# Replacements in an antibody Fv modelled against a bacterial VOC family protein

The starting design is an antibody Fv whose heavy CDR3 lies along a strand of the target, a bacterial VOC family protein. The light chain and heavy CDR2 cover the neighbouring surface.

Target: MFDNRKRYLKRGDTMLKSTVPYLFFNGQCKDALAFYSKVLNGEIKDTMTYGEANESVADDPNRIIHAQLEVDGNLFMLSDIPKDDDTMLQDRNVYICFRI

Starting design: VH: QVQLVQSGAEVKKPGSSVKVSCKASGGTLSDYTVGWVRQAPGQGLEWVGSVIQFLRIRNYARKFQGRVTITADKSSNIAYMELTSLRFEDTAVYYCARGGHSASSGVIIVNNRGSVVWGQGTTVTVSS VL: QSALTQPPSASGSPGQSVTISCTGTYNDVFKYGYVSWYQQHAGKVPKLMIFEDDERPSGVPDRFSGSKSGNTASLTVSGLQAEDEADYYCSSALFGFRFLVFGGGTKLTVL

Structure prediction before any mutation:
């Protein structure tokens, strides 16, 4: 009677499974993490610098290559661009990641 | 029907460099992650690195840092992987793959709903 | 060396089920990462069988299923067929989607 159409779901029948903002900074990511964690009572997770990732492209190895903030089960991702070049952020510094 | 066609096989000497190309037809690369994966003879898959063109982000596996450069050219629809200071252990098939992160207006679709396209592979042989 | 550990081999008879494991070497490897599974027949390019832990791409039969619990992901192949004989690799994105890692692979033999 009922079929298992969930096993056959076409791309157009998707359900939104998660939404994660991804914020990009030009060297301010560490300060932003501290501020958002305080204001939102969030938990900083999985922080890595360019130096820890052994990424030689960054001007400052203390820049954050990737970090996560969790607030009441909601995830945010944050990063510094590797070089002091605001042109990479001129058009956009926030992306929204959807899992469908 | 996106297809990724890679450049032909290369035979290289130790200490030299190789640059493998990956051209898309029937679709674009600029809005996607393009990854490079290699497989040495009889060995498993190994991620080399990726480019996320619309974010201008390049990420490389630690073991390749300083020796690899991954780029993409939006106008030609070609991605490249260049590996320098070649060693015998770099002998492998190198694959490009177009994966997730389809975005143009600040939106990223993670994993591109499972739509991954692989190139046919490029054999790089490092020998004296 | 890999952050993901797989058994080097697995086997089953036609019609049976086989489960291949993928275990993170750190307890939190999968907390914010998604697991994918790839099938590779000898001499062929890899094919994505499972993404986002348990989703199947279009065209992959439902006898392939994935799961993830804690620090272990699993690929289950039910109704085993001769064509399922291949190498199987798990992979995970680390730090969101910036870095990728593969497990060492599992050779599945159909007896």
């Amino acid at each position: 009677m009922f079929d298992n159409r969930k096993r056959y779901l076409k791309r157009g029948d998707t359900m939104l499974k998660s939404t994660v903002p991804y914020l990009f900074f030009n060297g301010q990511c560490k300060d932003a993490l501290a501020f958002y964690s305080k204001v939102l009572n969030g938990e900083i997770k999985d922080t890595m610098t360019y130096g820890e990732a052994n990424e030689s492209v960054a001007d400052d190895p203390n820049r954050i290559i990737h970090a996560q903030l969790e607030v009441d089960g909601n995830l945010f991702m944050l990063s510094d661009i590797p070089k002091d070049d605001d042109t990479m952020l001129q058009d956009r510094n926030v992306y929204i990641c959807f899992r469908i | 029907q996106v297809q990724l066609v890679q450049s032909g096989a290369e035979v290289k000497k130790p200490g030299s460099s190789v640059k493998v190309s990956c051209k898309a037809s029937g679709g674009t690369l600029s809005d996607y992650t393009v990854g490079w994966v290699r497989q040495a003879p009889g060995q498993g898959l190994e991620w080399v690195g990726s480019v996320i063109q619309f974010l201008r982000i390049r990420n490389y596996a630690r073991k390749f840092q300083g020796r690899v450069t991954i780029t993409a050219d939006k106008s030609s629809n070609i991605a490249y992987m260049e590996l320098t200071s070649l060693r015998f252990e770099d002998t492998a098939v190198y694959y490009c793959a177009r994966g997730g992160h389809s975005a143009s207006s600040g939106v990223i679709i993670v994993n591109n709903r499972g739509s991954v396209v692989w190139g046919q592979g490029t054999t790089v042989t490092v020998s004296s | 060396q890999s952050a993901l550990t797989q058994p080097p081999s697995a086997s089953g008879s036609p019609g049976q089920s086989v489960t291949i494991s993928c275990t993170g070497t750190y307890n939190d490897v999968f907390k914010y990462g998604y697991v994918s599974w790839y099938q590779q027949h000898a001499g062929k390019v890899p094919k994505l069988m499972i993404f986002e832990d348990d989703e199947r791409p279009s065209g992959v039969p439902d006898r392939f299923s994935g799961s993830k619990s804690g620090n272990t992901a699993s690929l289950t192949v039910s109704g085993l067929q001769a064509e399922d004989e291949a190498d199987y690799y798990c992979s995970s994105a680390l730090f969101g989607f910036r870095f990728l890692v593969f497990g060492g692979g599992t050779k599945l033999t159909v007896l």

All structures, and all verdicts on whether binding rises, falls or holds, are computed rather than measured. Numbering is sequential along each chain, and residues not marked heavy or light belong to the target.

Heavy Gly106, Ile108 and Val110 pair their backbone with target Ile96 and Phe98. Light CDR3 rests against Tyr22, Met48, Ile65 and His66, while light Glu52 and Glu55 form salt bridges with Arg99 and Lys17, respectively. Each trial is compared with the parent sequence, the best design up to that point.

## Trial 1: heavy N111D, light F95Y

These replacements are predicted to improve binding and enter the parent sequence. Heavy Asp111 packs against target Ile100, where asparagine had no stable contact, and the backbone pairing extends to that residue. Light Tyr95 keeps the ring contacts with Met48 and His66 and adds Asp46, a polar neighbour that may suit its hydroxyl.

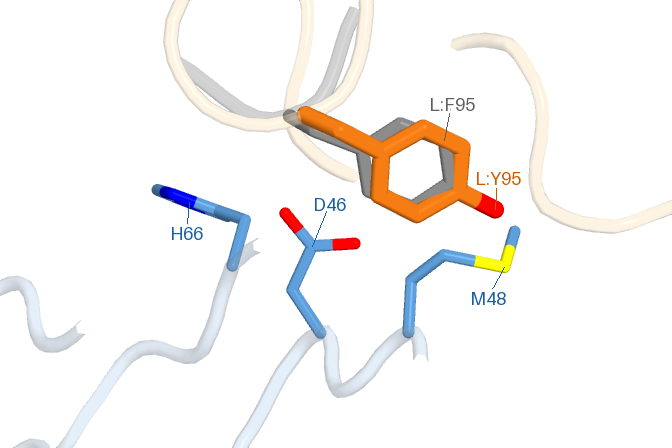
Light F95Y beside Asp46, Met48 and His66, with the old side chain gray, the new one orange and target residues blue. The close-ups each come from a single predicted structure, whose polar contacts are dashed; the discussion ignores those that don't recur across predictions.

## Trial 2: heavy V110D, light G96F

Predicted affinity hardly moves, so the parent sequence stays. Heavy Asp110 retains valine's backbone bonds and its contact with target Arg99. Light Phe96 grazes Tyr22, whereas glycine grazed His66. The binder shifts, gaining heavy CDR2 packing but losing the light Glu52 salt bridge to Arg99, changes that may offset each other.

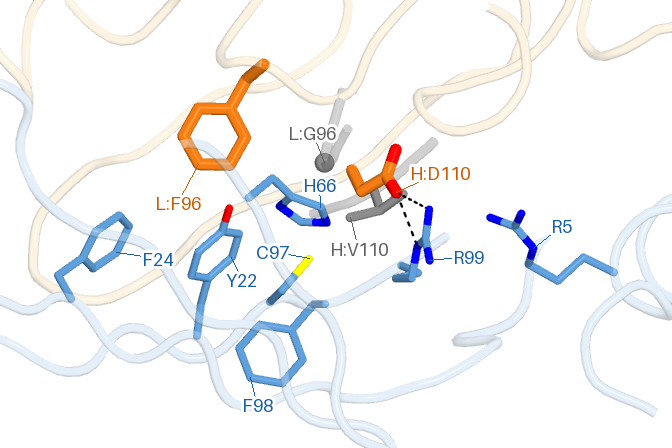
Heavy V110D and light G96F with target Tyr22, His66, Phe98 and Arg99.

## Trial 3: heavy I108L, light R98Q

The variant comes out behind in the prediction and is dropped. Heavy Leu108 keeps the strand pairing but loses isoleucine's packing against target Tyr95. Light Gln98, shorter than arginine, still bonds to the Ile65 backbone but no longer to Tyr22 or Ser79. Either loss could be responsible.

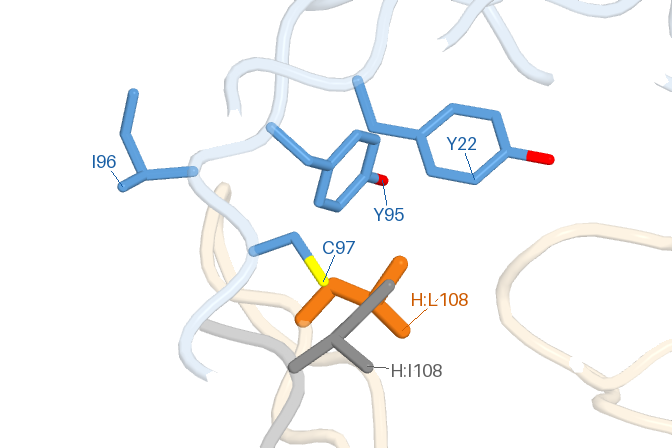
Heavy I108L near target Tyr22, Tyr95, Ile96 and Cys97.

## Trial 4: heavy Y32E, light Y32H

The model finds binding about as likely as before, and neither replacement is kept. Heavy position 32 has no lasting contact in either form. Light His32 only brushes target Lys45 and Asp46, where tyrosine packed, suggesting that this packing contributes little.

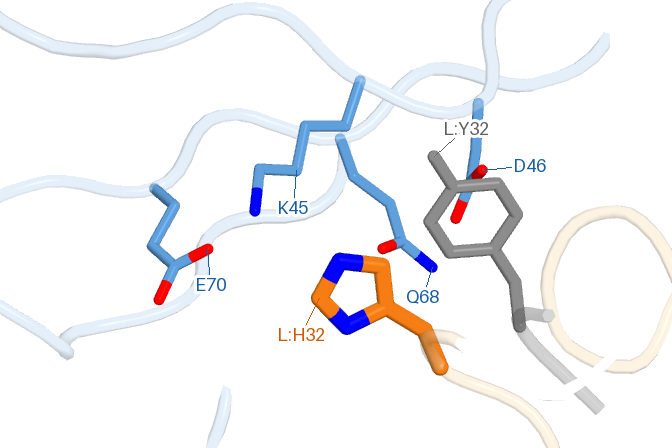
Light Y32H beside target Lys45, Asp46, Gln68 and Glu70.

## Trial 5: heavy I57L/S105G

Predicted affinity increases, and both replacements are carried forward. Heavy Gly105 makes a backbone hydrogen bond to target Arg92, which serine scarcely reached, perhaps helped by glycine's flexibility. Heavy Leu57 skims Tyr50, where isoleucine had no regular contact.

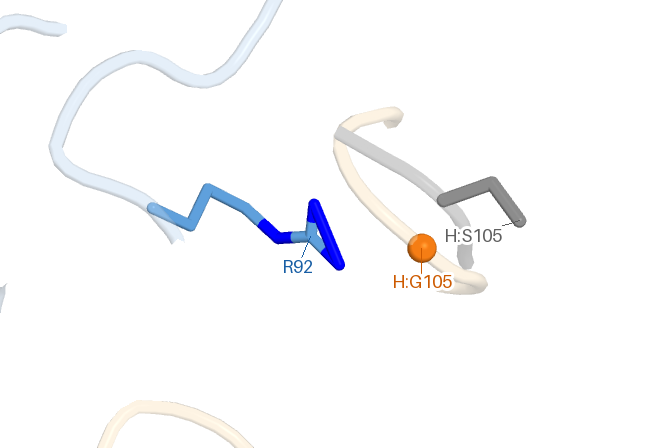
Heavy S105G next to target Arg92.

## Trial 6: heavy L57F/G106I

This pair draws level in the prediction and is not adopted. Heavy Phe57 trades a faint contact with target Tyr50 for packing against Phe24, and heavy Ile106 preserves glycine's backbone bond to Ile96. The added hydrophobic bulk appears tolerated, without net benefit.

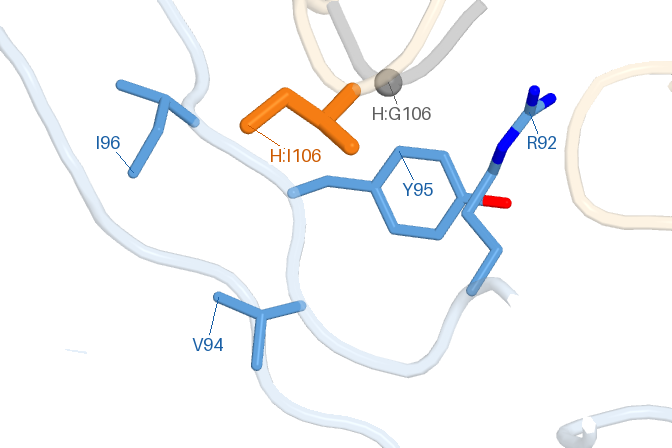
Heavy G106I among target Arg92, Val94, Tyr95 and Ile96.

## Trial 7: heavy N59Y/D111N

The variant is less likely to bind, by the model, and is set aside. Heavy Tyr59 packs on target Ile65, which asparagine only grazed. Heavy Asn111 loses aspartate's contact with Ile100, and the backbone bond there disappears too. This mirrors trial 1 and suggests that aspartate helps secure the strand's end, although neither trial isolates it.

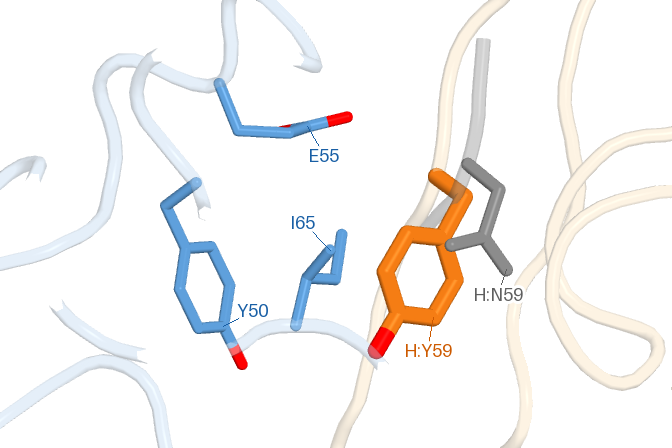
Heavy N59Y near target Tyr50, Glu55 and Ile65.

## Trial 8: heavy G105P, light R98N

Together these are predicted to impair binding, so the parent sequence stands. Heavy Pro105, with its constrained backbone, loses glycine's bond to target Arg92. Light Asn98 makes none of arginine's bonds to Tyr22, Ser79 or Ile65, and the binder shifts. As in trial 3, a short amide seems a poor substitute here.

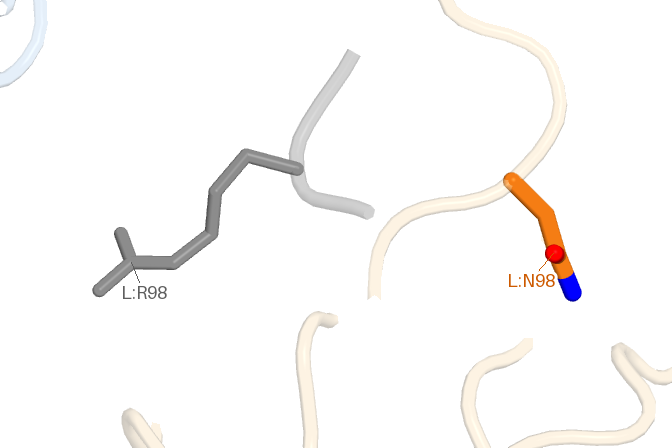
Light R98N, with the old binder laid onto the new pose and no target residue close enough to draw.

## Trial 9: light E52H/F97S

Predicted affinity decreases sharply, and the variant is discarded. The model cannot place it reliably, so its contacts are unknown. The replacements remove an acid that bridged target Lys17 and Arg99 and a ring that packed against Tyr22, and either may matter.

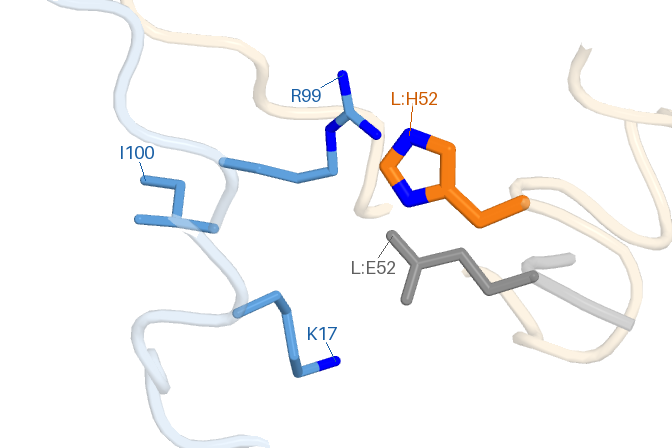
Light E52H with target Lys17, Arg99 and Ile100.

## Trial 10: heavy G106H, light E52Y

The pair falls behind in the prediction and is not kept. Heavy His106 retains the backbone bond to target Ile96 and adds contacts with Asp91. Light Tyr52 packs on Arg99 but cannot replace glutamate's salt bridges, and light Tyr34 loses its bond to Arg99. With trial 9, this suggests that the basic patch prefers an acidic partner.

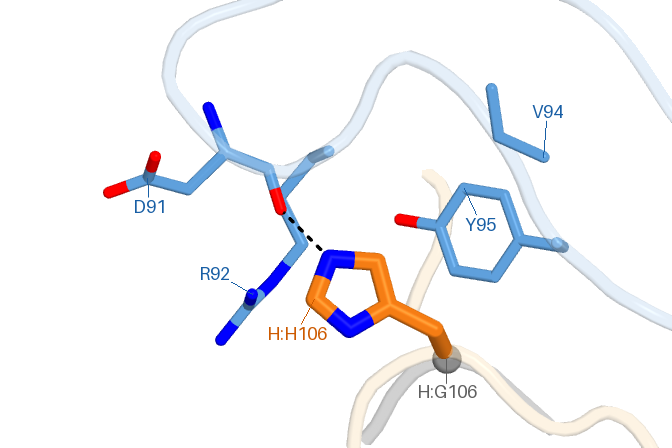
Heavy G106H near target Asp91, Arg92, Val94 and Tyr95.

## Trial 11: heavy I108L/I109F

Binding is far less likely, by the model, and the parent sequence is retained. No dependable pose emerges. The original isoleucines packed against target Tyr95, Cys97, Phe98 and Ile100. Their β-branched shape favors strands, so replacing both may disturb the pairing as well as the fit.

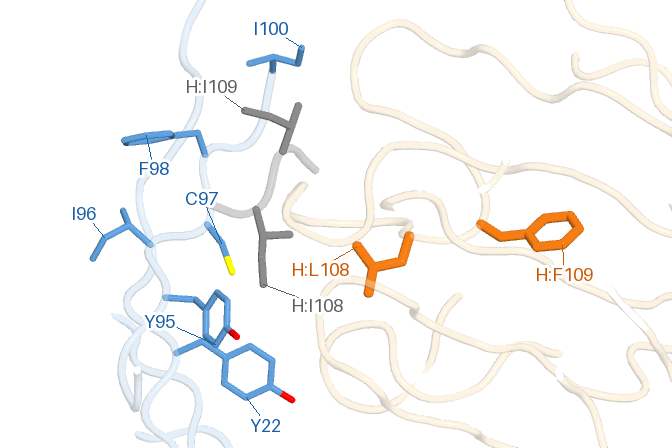
Heavy I108L/I109F laid onto the earlier design's pose, beside target Tyr22, Tyr95, Cys97, Phe98 and Ile100.

## Trial 12: heavy G106A/V110I

These replacements come out ahead in the prediction and join the parent sequence. Heavy Ala106 adds packing against target Arg92 while keeping glycine's backbone bond. Heavy Ile110 preserves valine's contacts with Phe98, Arg99 and Ile100. Both plausibly fill a little more space while remaining compatible with a strand.

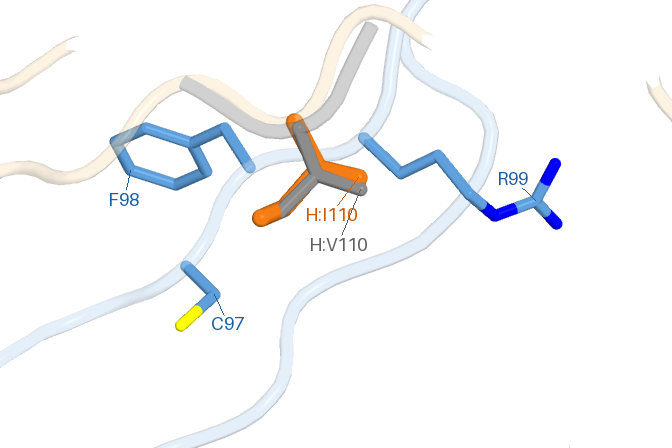
Heavy V110I against target Cys97, Phe98 and Arg99.

## Trial 13: heavy A106G/R113Y

A large drop in predicted affinity rules this variant out. Heavy Gly106 gives up alanine's packing against target Arg92. Heavy Tyr113 loses arginine's hydrogen bond to Thr14 and finds no stable substitute. These modest contact changes do not fully explain the size of the drop.

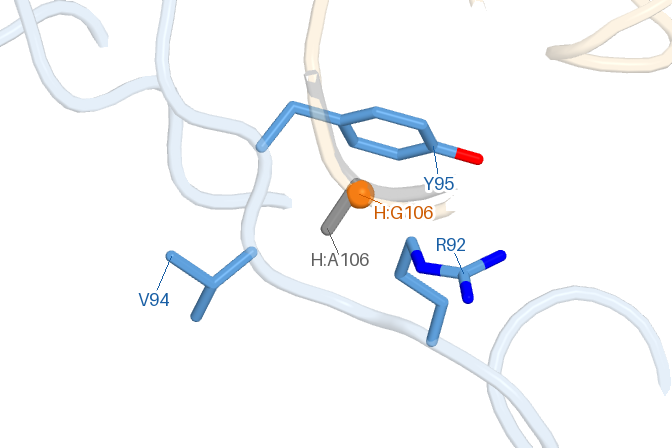
Heavy A106G beside target Arg92, Val94 and Tyr95.

## Trial 14: heavy A106G, light F99A

The combination is predicted to impair binding and is dropped. The heavy chain again loses its packing on target Arg92. Light Ala99 cannot reach Glu55 and Ile65 as phenylalanine did, and light Tyr95 stops packing on His66. The share due to each replacement is unresolved.

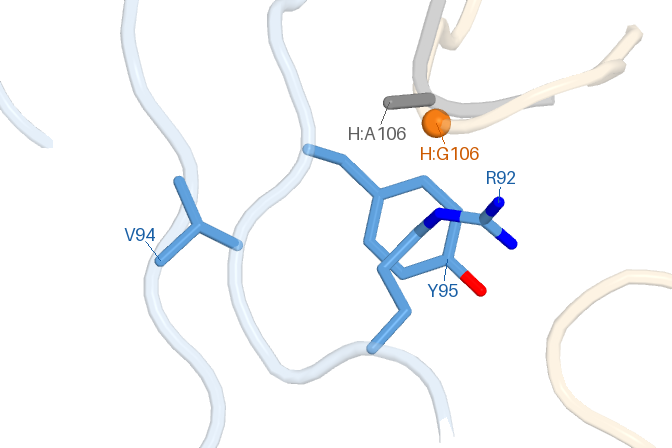
Heavy A106G with target Arg92, Val94 and Tyr95.

## Trial 15: heavy I52F/H101I

The variant is more likely to bind, by the model, and becomes the parent sequence. Neither position contacts the target consistently, before or after, although heavy Arg62 gains a bond to the backbone of target Glu52. The direct contacts leave the gain unexplained; altered support for the loops is one possibility.

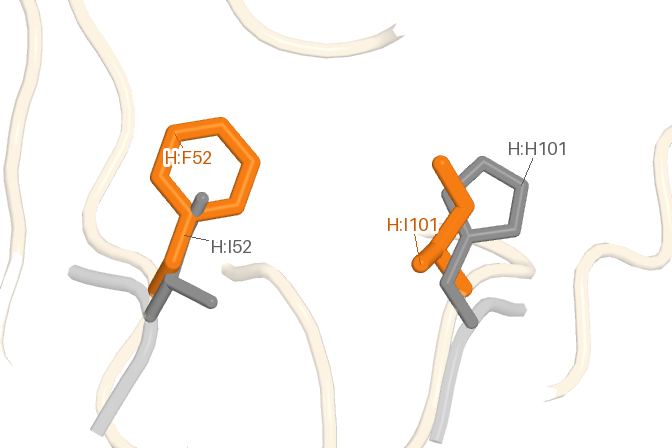
Heavy I52F/H101I, with no target residue close enough to draw.

## Trial 16: heavy L55F/G105Y

Predicted affinity falls steeply, and neither replacement is retained. Heavy Phe55 packs on target Phe24 and Tyr95 as leucine did, and heavy Tyr105 makes a backbone bond to Arg92, which glycine only skims in this parent sequence. However, heavy Leu57, Arg62 and Gln65 lose packing on Phe24, Asn54 and Glu55, respectively. The larger rings may displace neighbouring contacts.

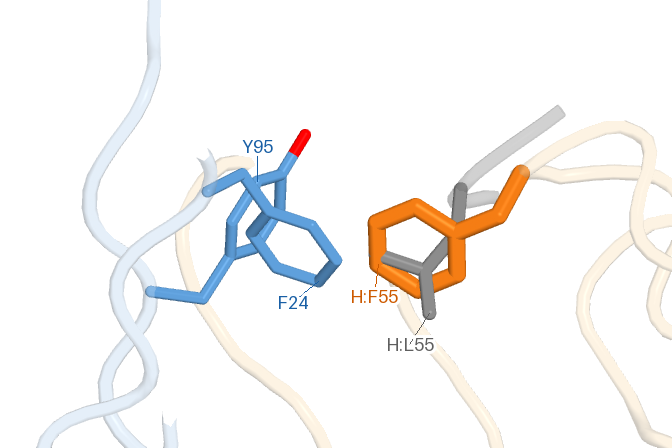
Heavy L55F against target Phe24 and Tyr95.

## Trial 17: light Y95M/G96D

This pair lands far behind in the prediction and is discarded. Light Met95 keeps only target Met48 from tyrosine's contacts, losing Asp46, Thr47 and His66. Light Asp96 loses glycine's backbone bond to His66. A flexible chain probably covers this patch less well than a broad ring.

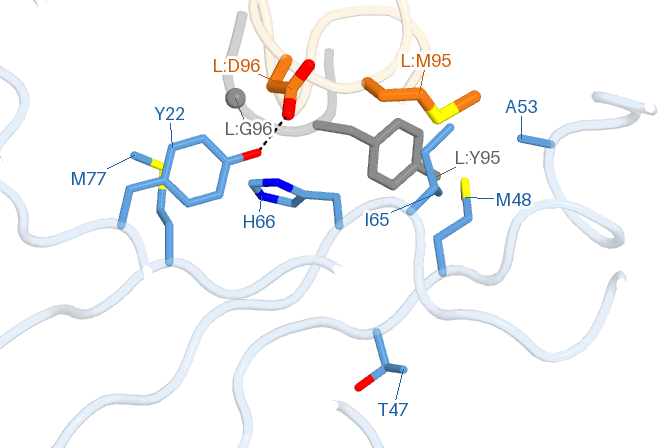
Light Y95M/G96D near target Thr47, Met48, Ile65 and His66.

## Trial 18: heavy F54G, light F97L

These replacements are predicted to impair binding severely, leaving the parent sequence unchanged. Heavy position 54 only grazes target Tyr95 in either form, though glycine could loosen the loop. Light Leu97 loses phenylalanine's packing against Tyr22, and heavy Gln65 loses its hold on Asn54 and Glu55. As in trial 9, an aromatic partner for Tyr22 may matter.

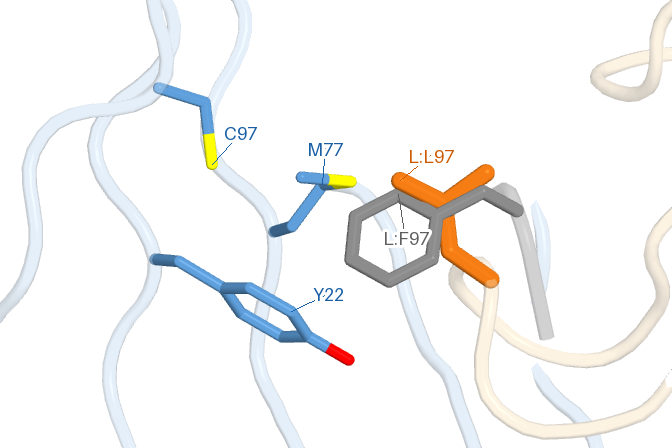
Light F97L near target Tyr22, Met77 and Cys97.

## The final design and the target's preferences

The best design, from trial 15, carries heavy I52F/I57L/H101I/S105G/G106A/V110I/N111D and light F95Y. It comes out far ahead of the start in the prediction, with a confidently modelled interface.

Final design: VH: QVQLVQSGAEVKKPGSSVKVSCKASGGTLSDYTVGWVRQAPGQGLEWVGSVFQFLRLRNYARKFQGRVTITADKSSNIAYMELTSLRFEDTAVYYCARGGISASGAVIIIDNRGSVVWGQGTTVTVSS VL: QSALTQPPSASGSPGQSVTISCTGTYNDVFKYGYVSWYQQHAGKVPKLMIFEDDERPSGVPDRFSGSKSGNTASLTVSGLQAEDEADYYCSSALYGFRFLVFGGGTKLTVL

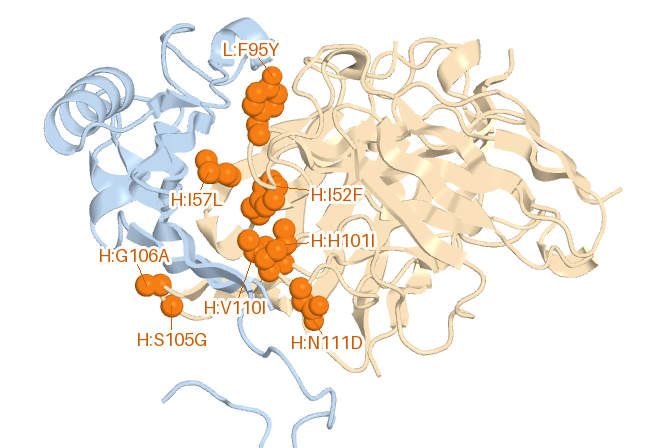
The final complex, with the target pale blue, the binder pale orange and side chains that differ from the start as orange spheres.

Because every trial combines replacements, preferences at single positions remain inferences. The predictions favor a heavy CDR3 strand paired with target Ile96, Phe98 and Ile100, carrying alanine at heavy 106, isoleucines at 108 to 110 and aspartate at 111. They also favor glycine at heavy 105, arginine at heavy 113 and leucine at heavy 55, against Phe24 and Tyr95.

On the light chain, they favor an acid at 52 for target Lys17 and Arg99, and aromatic rings at 95, 97 and 99 for the surface around His66, Tyr22 and Ile65. Light 98 appears to need arginine's long reach to Tyr22 and Ser79.

The predictions argue against neutralizing light Glu52, shortening light Arg98, removing the light CDR3 rings, swapping heavy Ile108 for leucine, or placing bulky aromatics at heavy 55 and 105 together.